A nanobody against ADP-ribosylation factor-like protein 11

The nanobody covers a largely helical patch of ADP-ribosylation factor-like protein 11, where a run of glutamates is interspersed with small hydrophobic residues and flanked by arginines. Nothing here has been measured: both the structures and the effects of mutations are computed.

Target: MGSVNSRGHKAQVVMLGLDCAGKTTILYKLKGNRLVDTLPTVGFNVEPLEAPGHVSLTLWDIGGQTQLRATWKDYLEGIDLLVYVLDSTDEARLPEAVAELEEVLEDPNMAGVPFLVLANKQEAPDALPLLEIRNRLDLERFQDHCWELRACSALTGQGLQEARQSLLHLLRS

Starting nanobody: QVQLVESGGGLVQAGGSLRLSCAASGSDVSTNRSGWYRQAPGKQRELVAAIIKSGRIFYADSVKGRFTLSRDNAKNTVYLQMNSLKPEDTAVYYCNVREGASYWGQGTQVTVSS

The predicted pose of the binder on its target:
């Protein structure tokens, strides 16, 4: 089945990642909102987005603090696309972030579902290079999924148009 | 009801070893994510080691090569073997099991003296 249905069905896009990765900022930048200070997400934010070609989607921004991660599986039923956000400056928690991503991808509801990894905070001088993040994630293992990895900065907006285009491309897969 | 009983913490000299145990009941460690987190005074709780449902094991970079996560499915127990301990490893260590919700032990203190 295609992951996008323009016949009155909204594509369900779920955004996950550890706390402080910048998910909520990315959400509002993708809507065209100006940068705002955000607090850690305790539950979720849901935003409708309209995309070219009359594609409508619902973006679910789910809280990423340790105690909330057990609930991530509850958002995977009917998912059309996973967006997974990493903090490129947080090398110390990268193993934790990879463990959480792999557990999500093992969920039966994720079978065949495309995913987009956003390496956020690439504007920071101590950000890990995209190639190193790719190697640590070992994404080549996921041959049963369409996936992309993109560098971005929610702070500056750099890379977000490309992230939007990747999101739309993956939804058509 | 999921219950987690931690043991094995204590005071040890730098360079020494400890083995932490987490005996679980009400949850099957062979089919659920489990592992260890730690929290030092004034710091955020951080991942030490986790085994995810597929059986893959992840370690924090700061402990990789020194700590080994394992489980004994017959005893429904998760272990953390900690070798070459450093003062920076001083923390309360928490067992964690994820089965529908996150369950935590009460914590066991590890103190590494110089």
């Amino acid at each position: 089945m295609g992951s996008v249905n323009s016949r009155g069905h909204k594509a369900q896009v779920v955004m996950l990642g550890l706390d402080c990765a910048g998910k909520t900022t990315i959400l509002y930048k993708l809507k065209g909102n100006r940068l705002v200070d955000t607090l850690p997400t305790v539950g979720f934010n849901v935003e409708p987005l309209e995309a070219p070609g009359h594609v409508s989607l619902t973006l679910w921004d789910i809280g990423g603090q340790t105690q909330l991660r057990a609930t991530w599986k509850d958002y995977l039923e009917g998912i059309d696309l996973l967006v997974y956000v990493l903090d490129s400056t947080d090398e110390a928690r990268l193993p934790e972030a990879v463990a959480e991503l792999e557990e999500v991808l093992e969920d039966p509801n994720m079978a065949g579902v495309p995913f987009l990894v956003l390496a956020n905070k690439q504007e920071a001088p101590d950000a890990l290079p995209l190639l190193e993040i790719r190697n640590r994630l070992d994404l080549e293992r996921f041959q049963d999924h369409c996936w992309e990895l993109r560098a971005c900065s929610a702070l500056t907006g750099q890379g977000l148009q490309e992230a939007r285009q990747s999101l739309l491309h993956l939804l058509r897969s | 009801q999921v219950q987690l009983v931690e043991s094995g913490g204590g005071l040890v000299q730098a360079g020494g070893s400890l083995r932490l145990s987490c005996a679980a009941s009400g949850s099957d460690v062979s089919t659920n994510r489990s592992g260890w987190y730690r929290q030092a005074p004034g710091k955020q709780r951080e991942l030490v080691a986790a085994i995810i449902k597929s059986g893959r094991i992840f370690y924090a970079d700061s402990v990789k090569g020194r700590f080994t996560l394992s489980r004994d499915n017959a005893k429904n127990t998760v272990y953390l073997q900690m070798n070459s301990l450093k003062p920076e490893d001083t923390a309360v260590y928490y067992c964690n099991v994820r089965e529908g919700a996150s369950y935590w032990g009460q914590g066991t203190q590890v103190t590494v003296s110089s």

Numbering is sequential along each chain. Each mutant is made from the best design so far, called the template, and compared with it.

The first mutant, T31K, leaves predicted affinity about the same. Neither threonine nor lysine at this CDR1 position makes a lasting contact with the target, and the mutation is set aside.

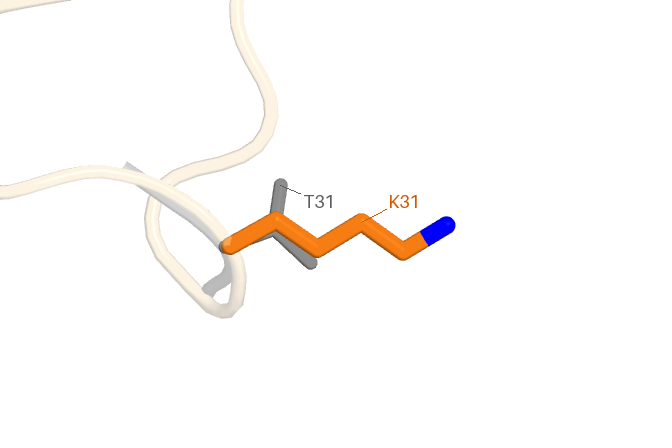
T31K, with no target residue near enough to draw; close-ups show the old side chain in gray, the new in orange and target residues in blue. Each close-up shows one of several predicted models, with close polar atoms joined by dashes; the description keeps to bonds found in a majority of the models.

I52L+K53A, in CDR2, is computed to be favorable and becomes the template. The isoleucine rests against target E102 and E106, and leucine also reaches E103, perhaps because its different branching suits the glutamates' hydrocarbon stems. Binder K53 only grazes E103 and E106, and alanine still grazes E106. Neither mutation can be credited alone.

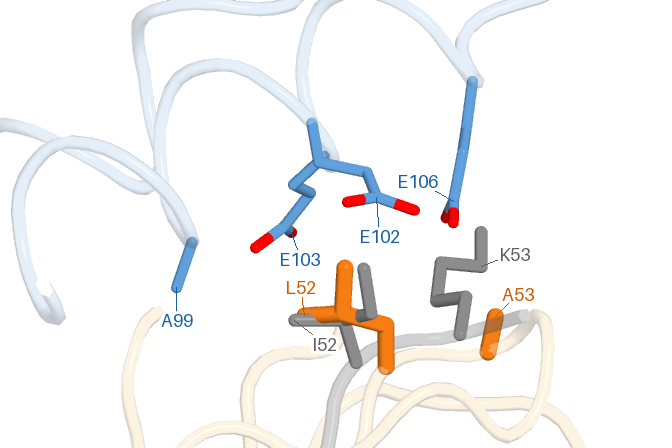
I52L+K53A beside target A99, E102, E103 and E106.

With L52V+F58L, predicted affinity is far lower, and the model cannot place the binder reliably. In the template, F58 of CDR2 covers target V98, A99 and E102, next to the glutamates under L52. Shrinking both side chains probably leaves this stretch of helix poorly covered.

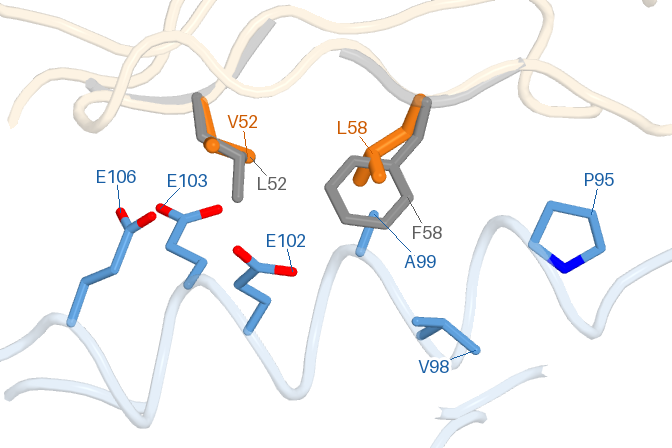
L52V+F58L laid onto the template's pose, near target V98, A99, E102, E103 and E106.

L52R makes binding much less likely, by the model, and yields no dependable pose. A positive charge might seem suited to target E102, E103 and E106, but the result suggests that the fit of leucine matters more here than charge.

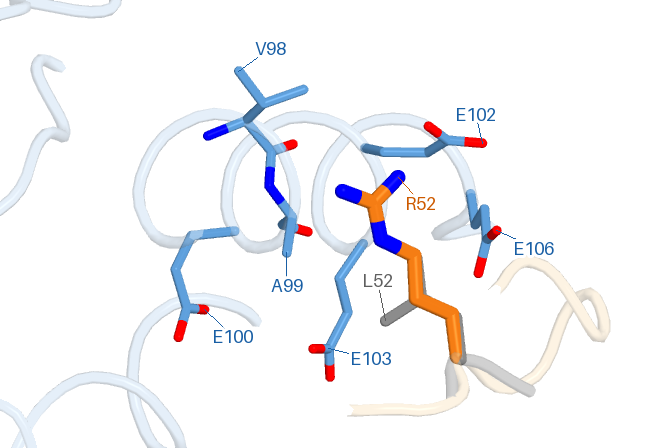
L52R laid onto the template's pose, near target E102, E103 and E106.

L52F is predicted to be very harmful, again leaving the placement uncertain. Phenylalanine keeps the position hydrophobic, but its rigid ring may be too bulky for the space leucine fills against the glutamates.

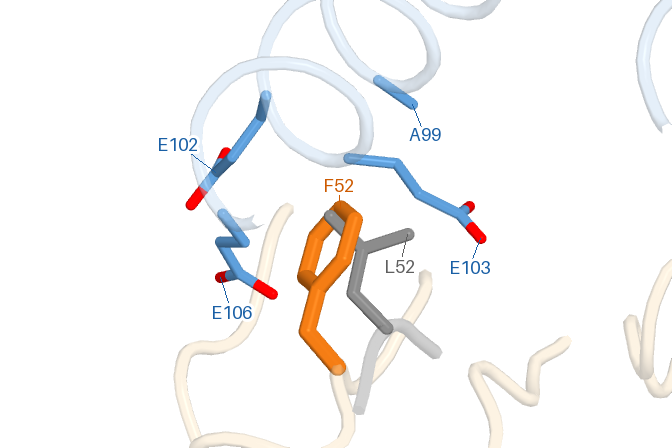
L52F with target A99, E102, E103 and E106.

In CDR3, R98V is computed to be strongly unfavorable, and no reliable complex emerges. The binder's arginine forms salt bridges with target E100 and E103 while lying against R69 and A70. Valine has neither the charge nor the length to span these parts of the surface.

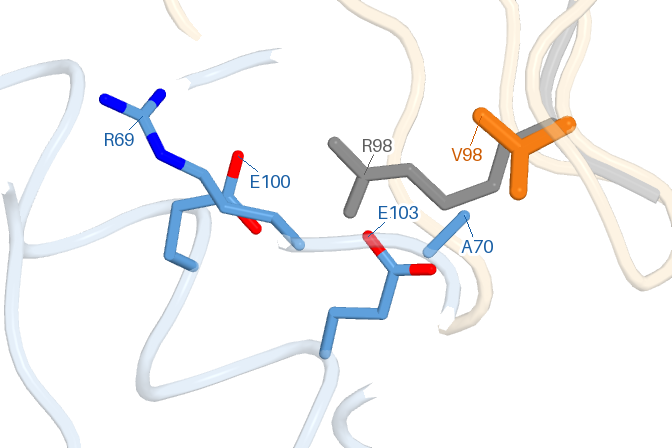
R98V laid onto the template's pose, near target R69, A70, E100 and E103.

T31K, now on the template carrying I52L+K53A, gives higher predicted affinity and is kept. The position still has no steady partner, so contacts do not explain the gain. The lysine might restore long-range attraction to the acidic surface after the removal of binder K53.

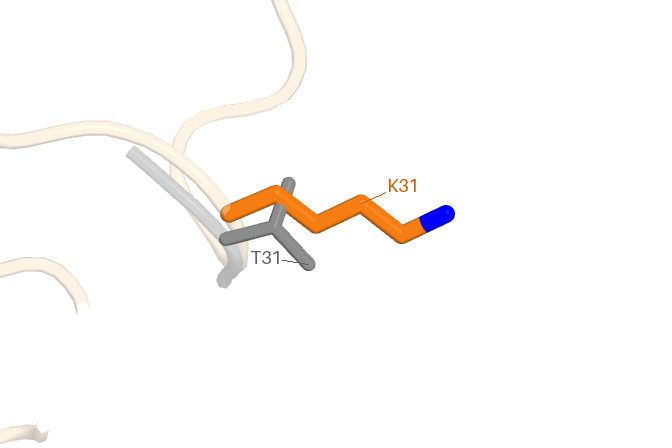
T31K on the later template, with no target residue close enough to show.

For F58L+R98I, predicted affinity falls sharply and the binder has no trustworthy pose. The pair removes both the ring over target V98, A99 and E102 and the salt bridges to E100 and E103. Either loss could be responsible.

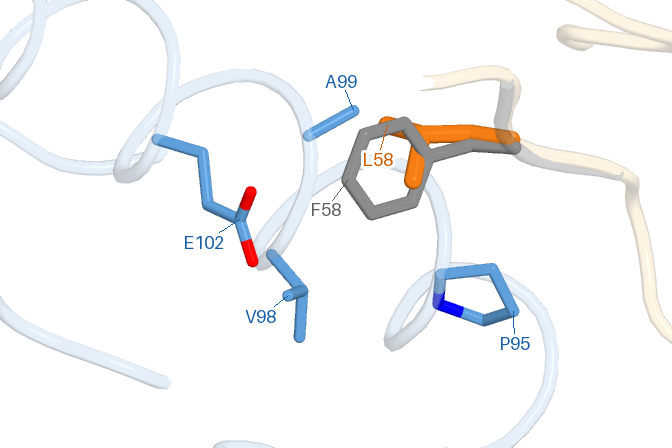
The F58L mutation of F58L+R98I laid onto the template's pose, near target P95, V98, A99 and E102.

S102D, in CDR3, is predicted to be helpful and joins the template. Serine and aspartate both just brush target T66 and A70, while the binder's framework Y37 loses its contact with T66. These changes offer no clear reason for the improvement.

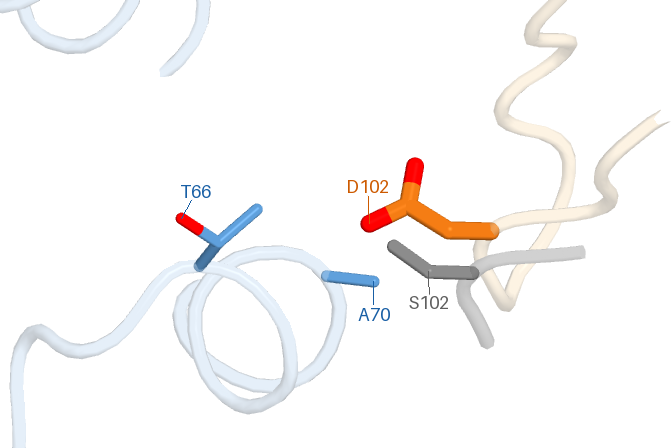
S102D near target T66 and A70.

D102V is computed to be unfavorable. Where aspartate only skims the surface, valine lies against target Q67 and makes a backbone hydrogen bond to it. Binder W104 also gains a hydrogen bond to Q67, and Y37 one to target E96, while R56 settles against target E102. However, binder R98 loses its contact with target R69. That loss may outweigh the gains, and added contacts are no guarantee of a better prediction.

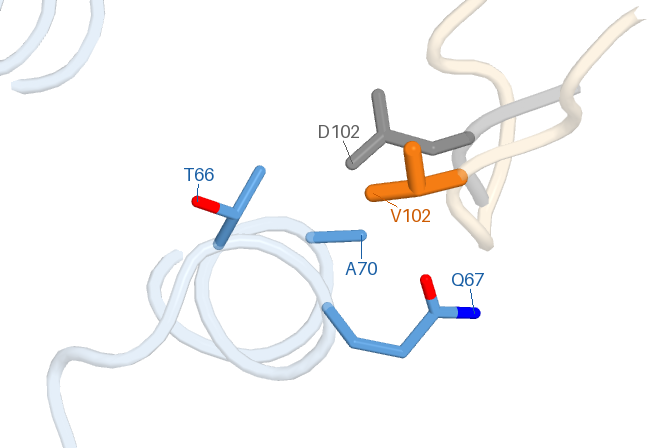
D102V with target T66, Q67 and A70.

The mutant R33L+R56F is far less likely to bind, by the model, and adopts a different pose. In the template, R33 of CDR1 forms salt bridges with target E100 and E103, and R56 of CDR2 pairs with target E102, though close to the like charge of R141. In the mutant, L33 lies against target P95 and E96, and F56 against D138 and R141. Losing the charge pairs plausibly releases the binder from its position, but the two mutations cannot be separated.

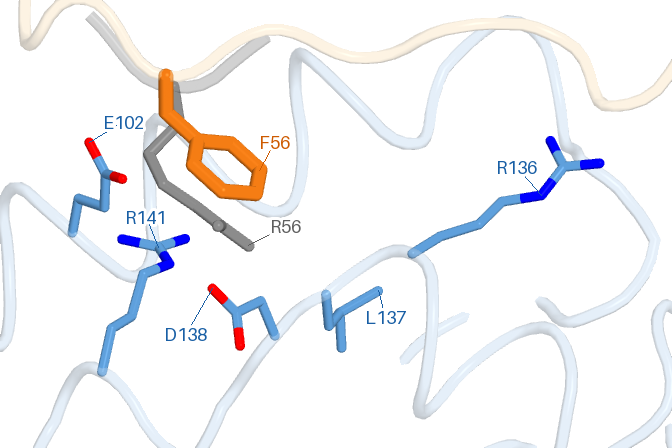
The R56F mutation of R33L+R56F, with the old binder laid onto the new pose, near target E102, R136, D138 and R141.

Y59R+R98Y lowers predicted affinity greatly, leaving no convincing pose. Binder Y59, in CDR2, has only a glancing contact with target P95, whereas R98 pairs with E100 and E103. Tyrosine cannot supply that charge, which is the likelier cause, although Y59R is not tested alone.

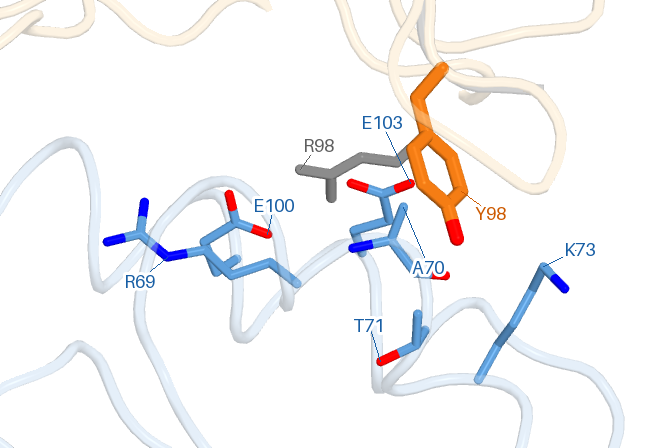
The R98Y mutation of Y59R+R98Y laid onto the template's pose, near target R69, A70, E100 and E103.

F58L by itself is predicted to be very harmful. Leucine still meets target V98 and A99 but no longer reaches E102. Binder R56 moves against that glutamate, while L52 loses contact with target E103 and E106. The ring therefore seems to help seat its CDR2 neighbor as well as covering the helix.

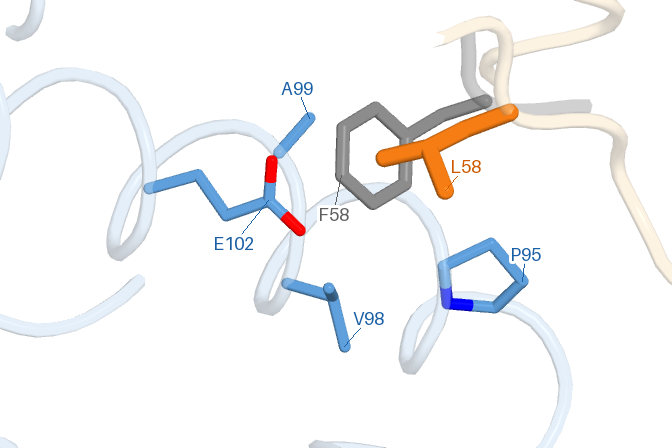
F58L over target P95, V98, A99 and E102.

A101L, in CDR3, is predicted to be harmless but brings no gain, and the template stays. Like alanine, leucine only brushes target A70, so the added bulk apparently finds nothing to fill.

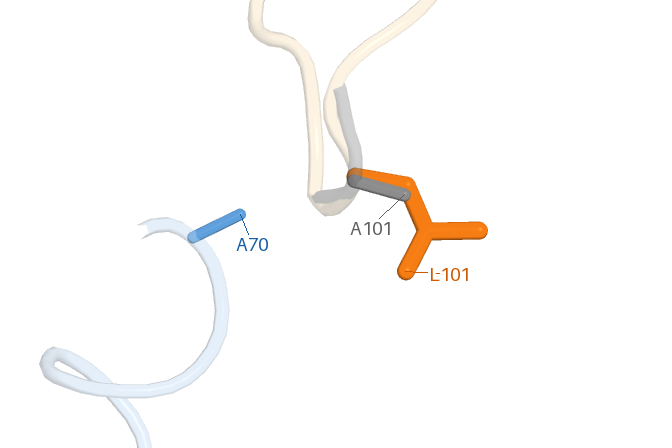
A101L near target A70.

Predicted affinity is lower with F58N. Asparagine keeps the contact with target A99 and forms a hydrogen bond to E102, but gives up V98. Retaining a link to E102 may explain why it costs less than leucine, though neither replaces the ring.

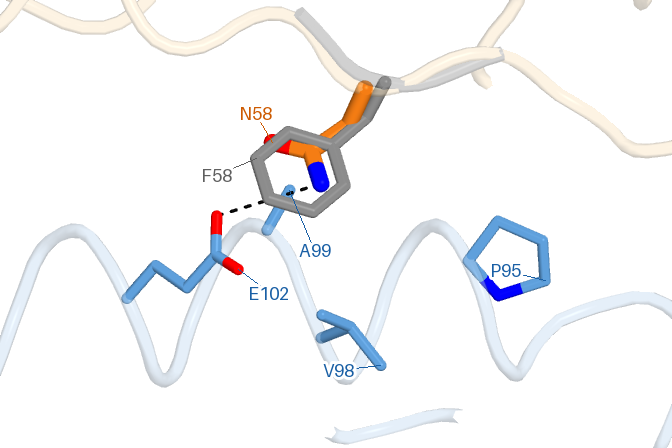
F58N with target P95, V98, A99 and E102.

L52N is computed to be unfavorable. Asparagine makes a hydrogen bond to the backbone of target A99 but gives up leucine's contacts with E102, E103 and E106, while binder R56 leans onto E102. The polar bond appears to be a poor exchange for close nonpolar contact along the helix.

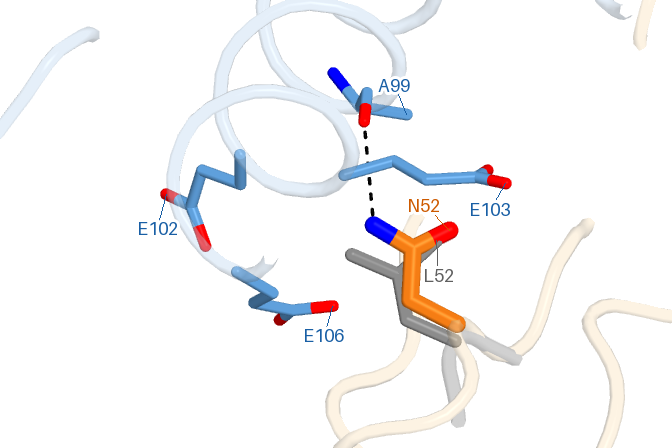
L52N with target A99, E102, E103 and E106.

The best design carries T31K+I52L+K53A+S102D. Its predicted affinity is far higher than that of the starting nanobody, and its interface is modelled with confidence.

Final nanobody: QVQLVESGGGLVQAGGSLRLSCAASGSDVSKNRSGWYRQAPGKQRELVAAILASGRIFYADSVKGRFTLSRDNAKNTVYLQMNSLKPEDTAVYYCNVREGADYWGQGTQVTVSS

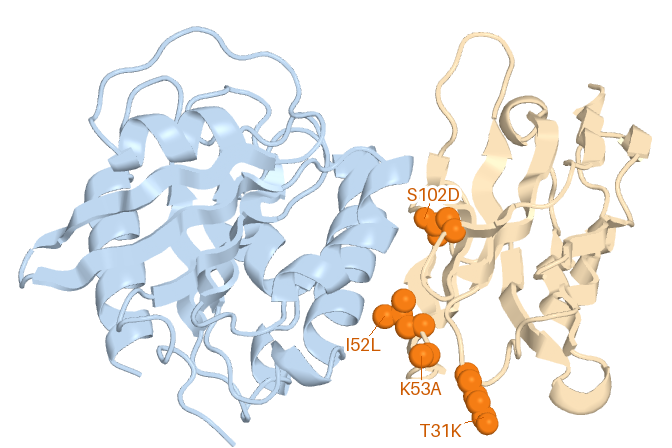
The final complex, with the target in pale blue, the binder in pale orange and side chains that differ from the start as orange spheres.

Against this target, the predictions favor arginines that pair with the glutamates, alongside well-fitted hydrophobic side chains. Binder R98 and R33 engage target E100 and E103, and R56 engages E102. The evidence is firmest for R98, since the other two are only changed together. Position 58 favors phenylalanine over target V98, A99 and E102, and position 52 a leucine-sized aliphatic side chain against E102, E103 and E106. Binder S54 bonds to target E106, L47 rests against E96 and D61 pairs with R136, though these roles are untested.

At the margins, the model prefers lysine at binder position 31, in the company of L52 and A53, and aspartate at 102, for reasons the contacts leave open. It disfavors replacing the interface arginines with hydrophobic residues, putting an aromatic, arginine or asparagine side chain at 52, and trading the ring at 58 for leucine or asparagine.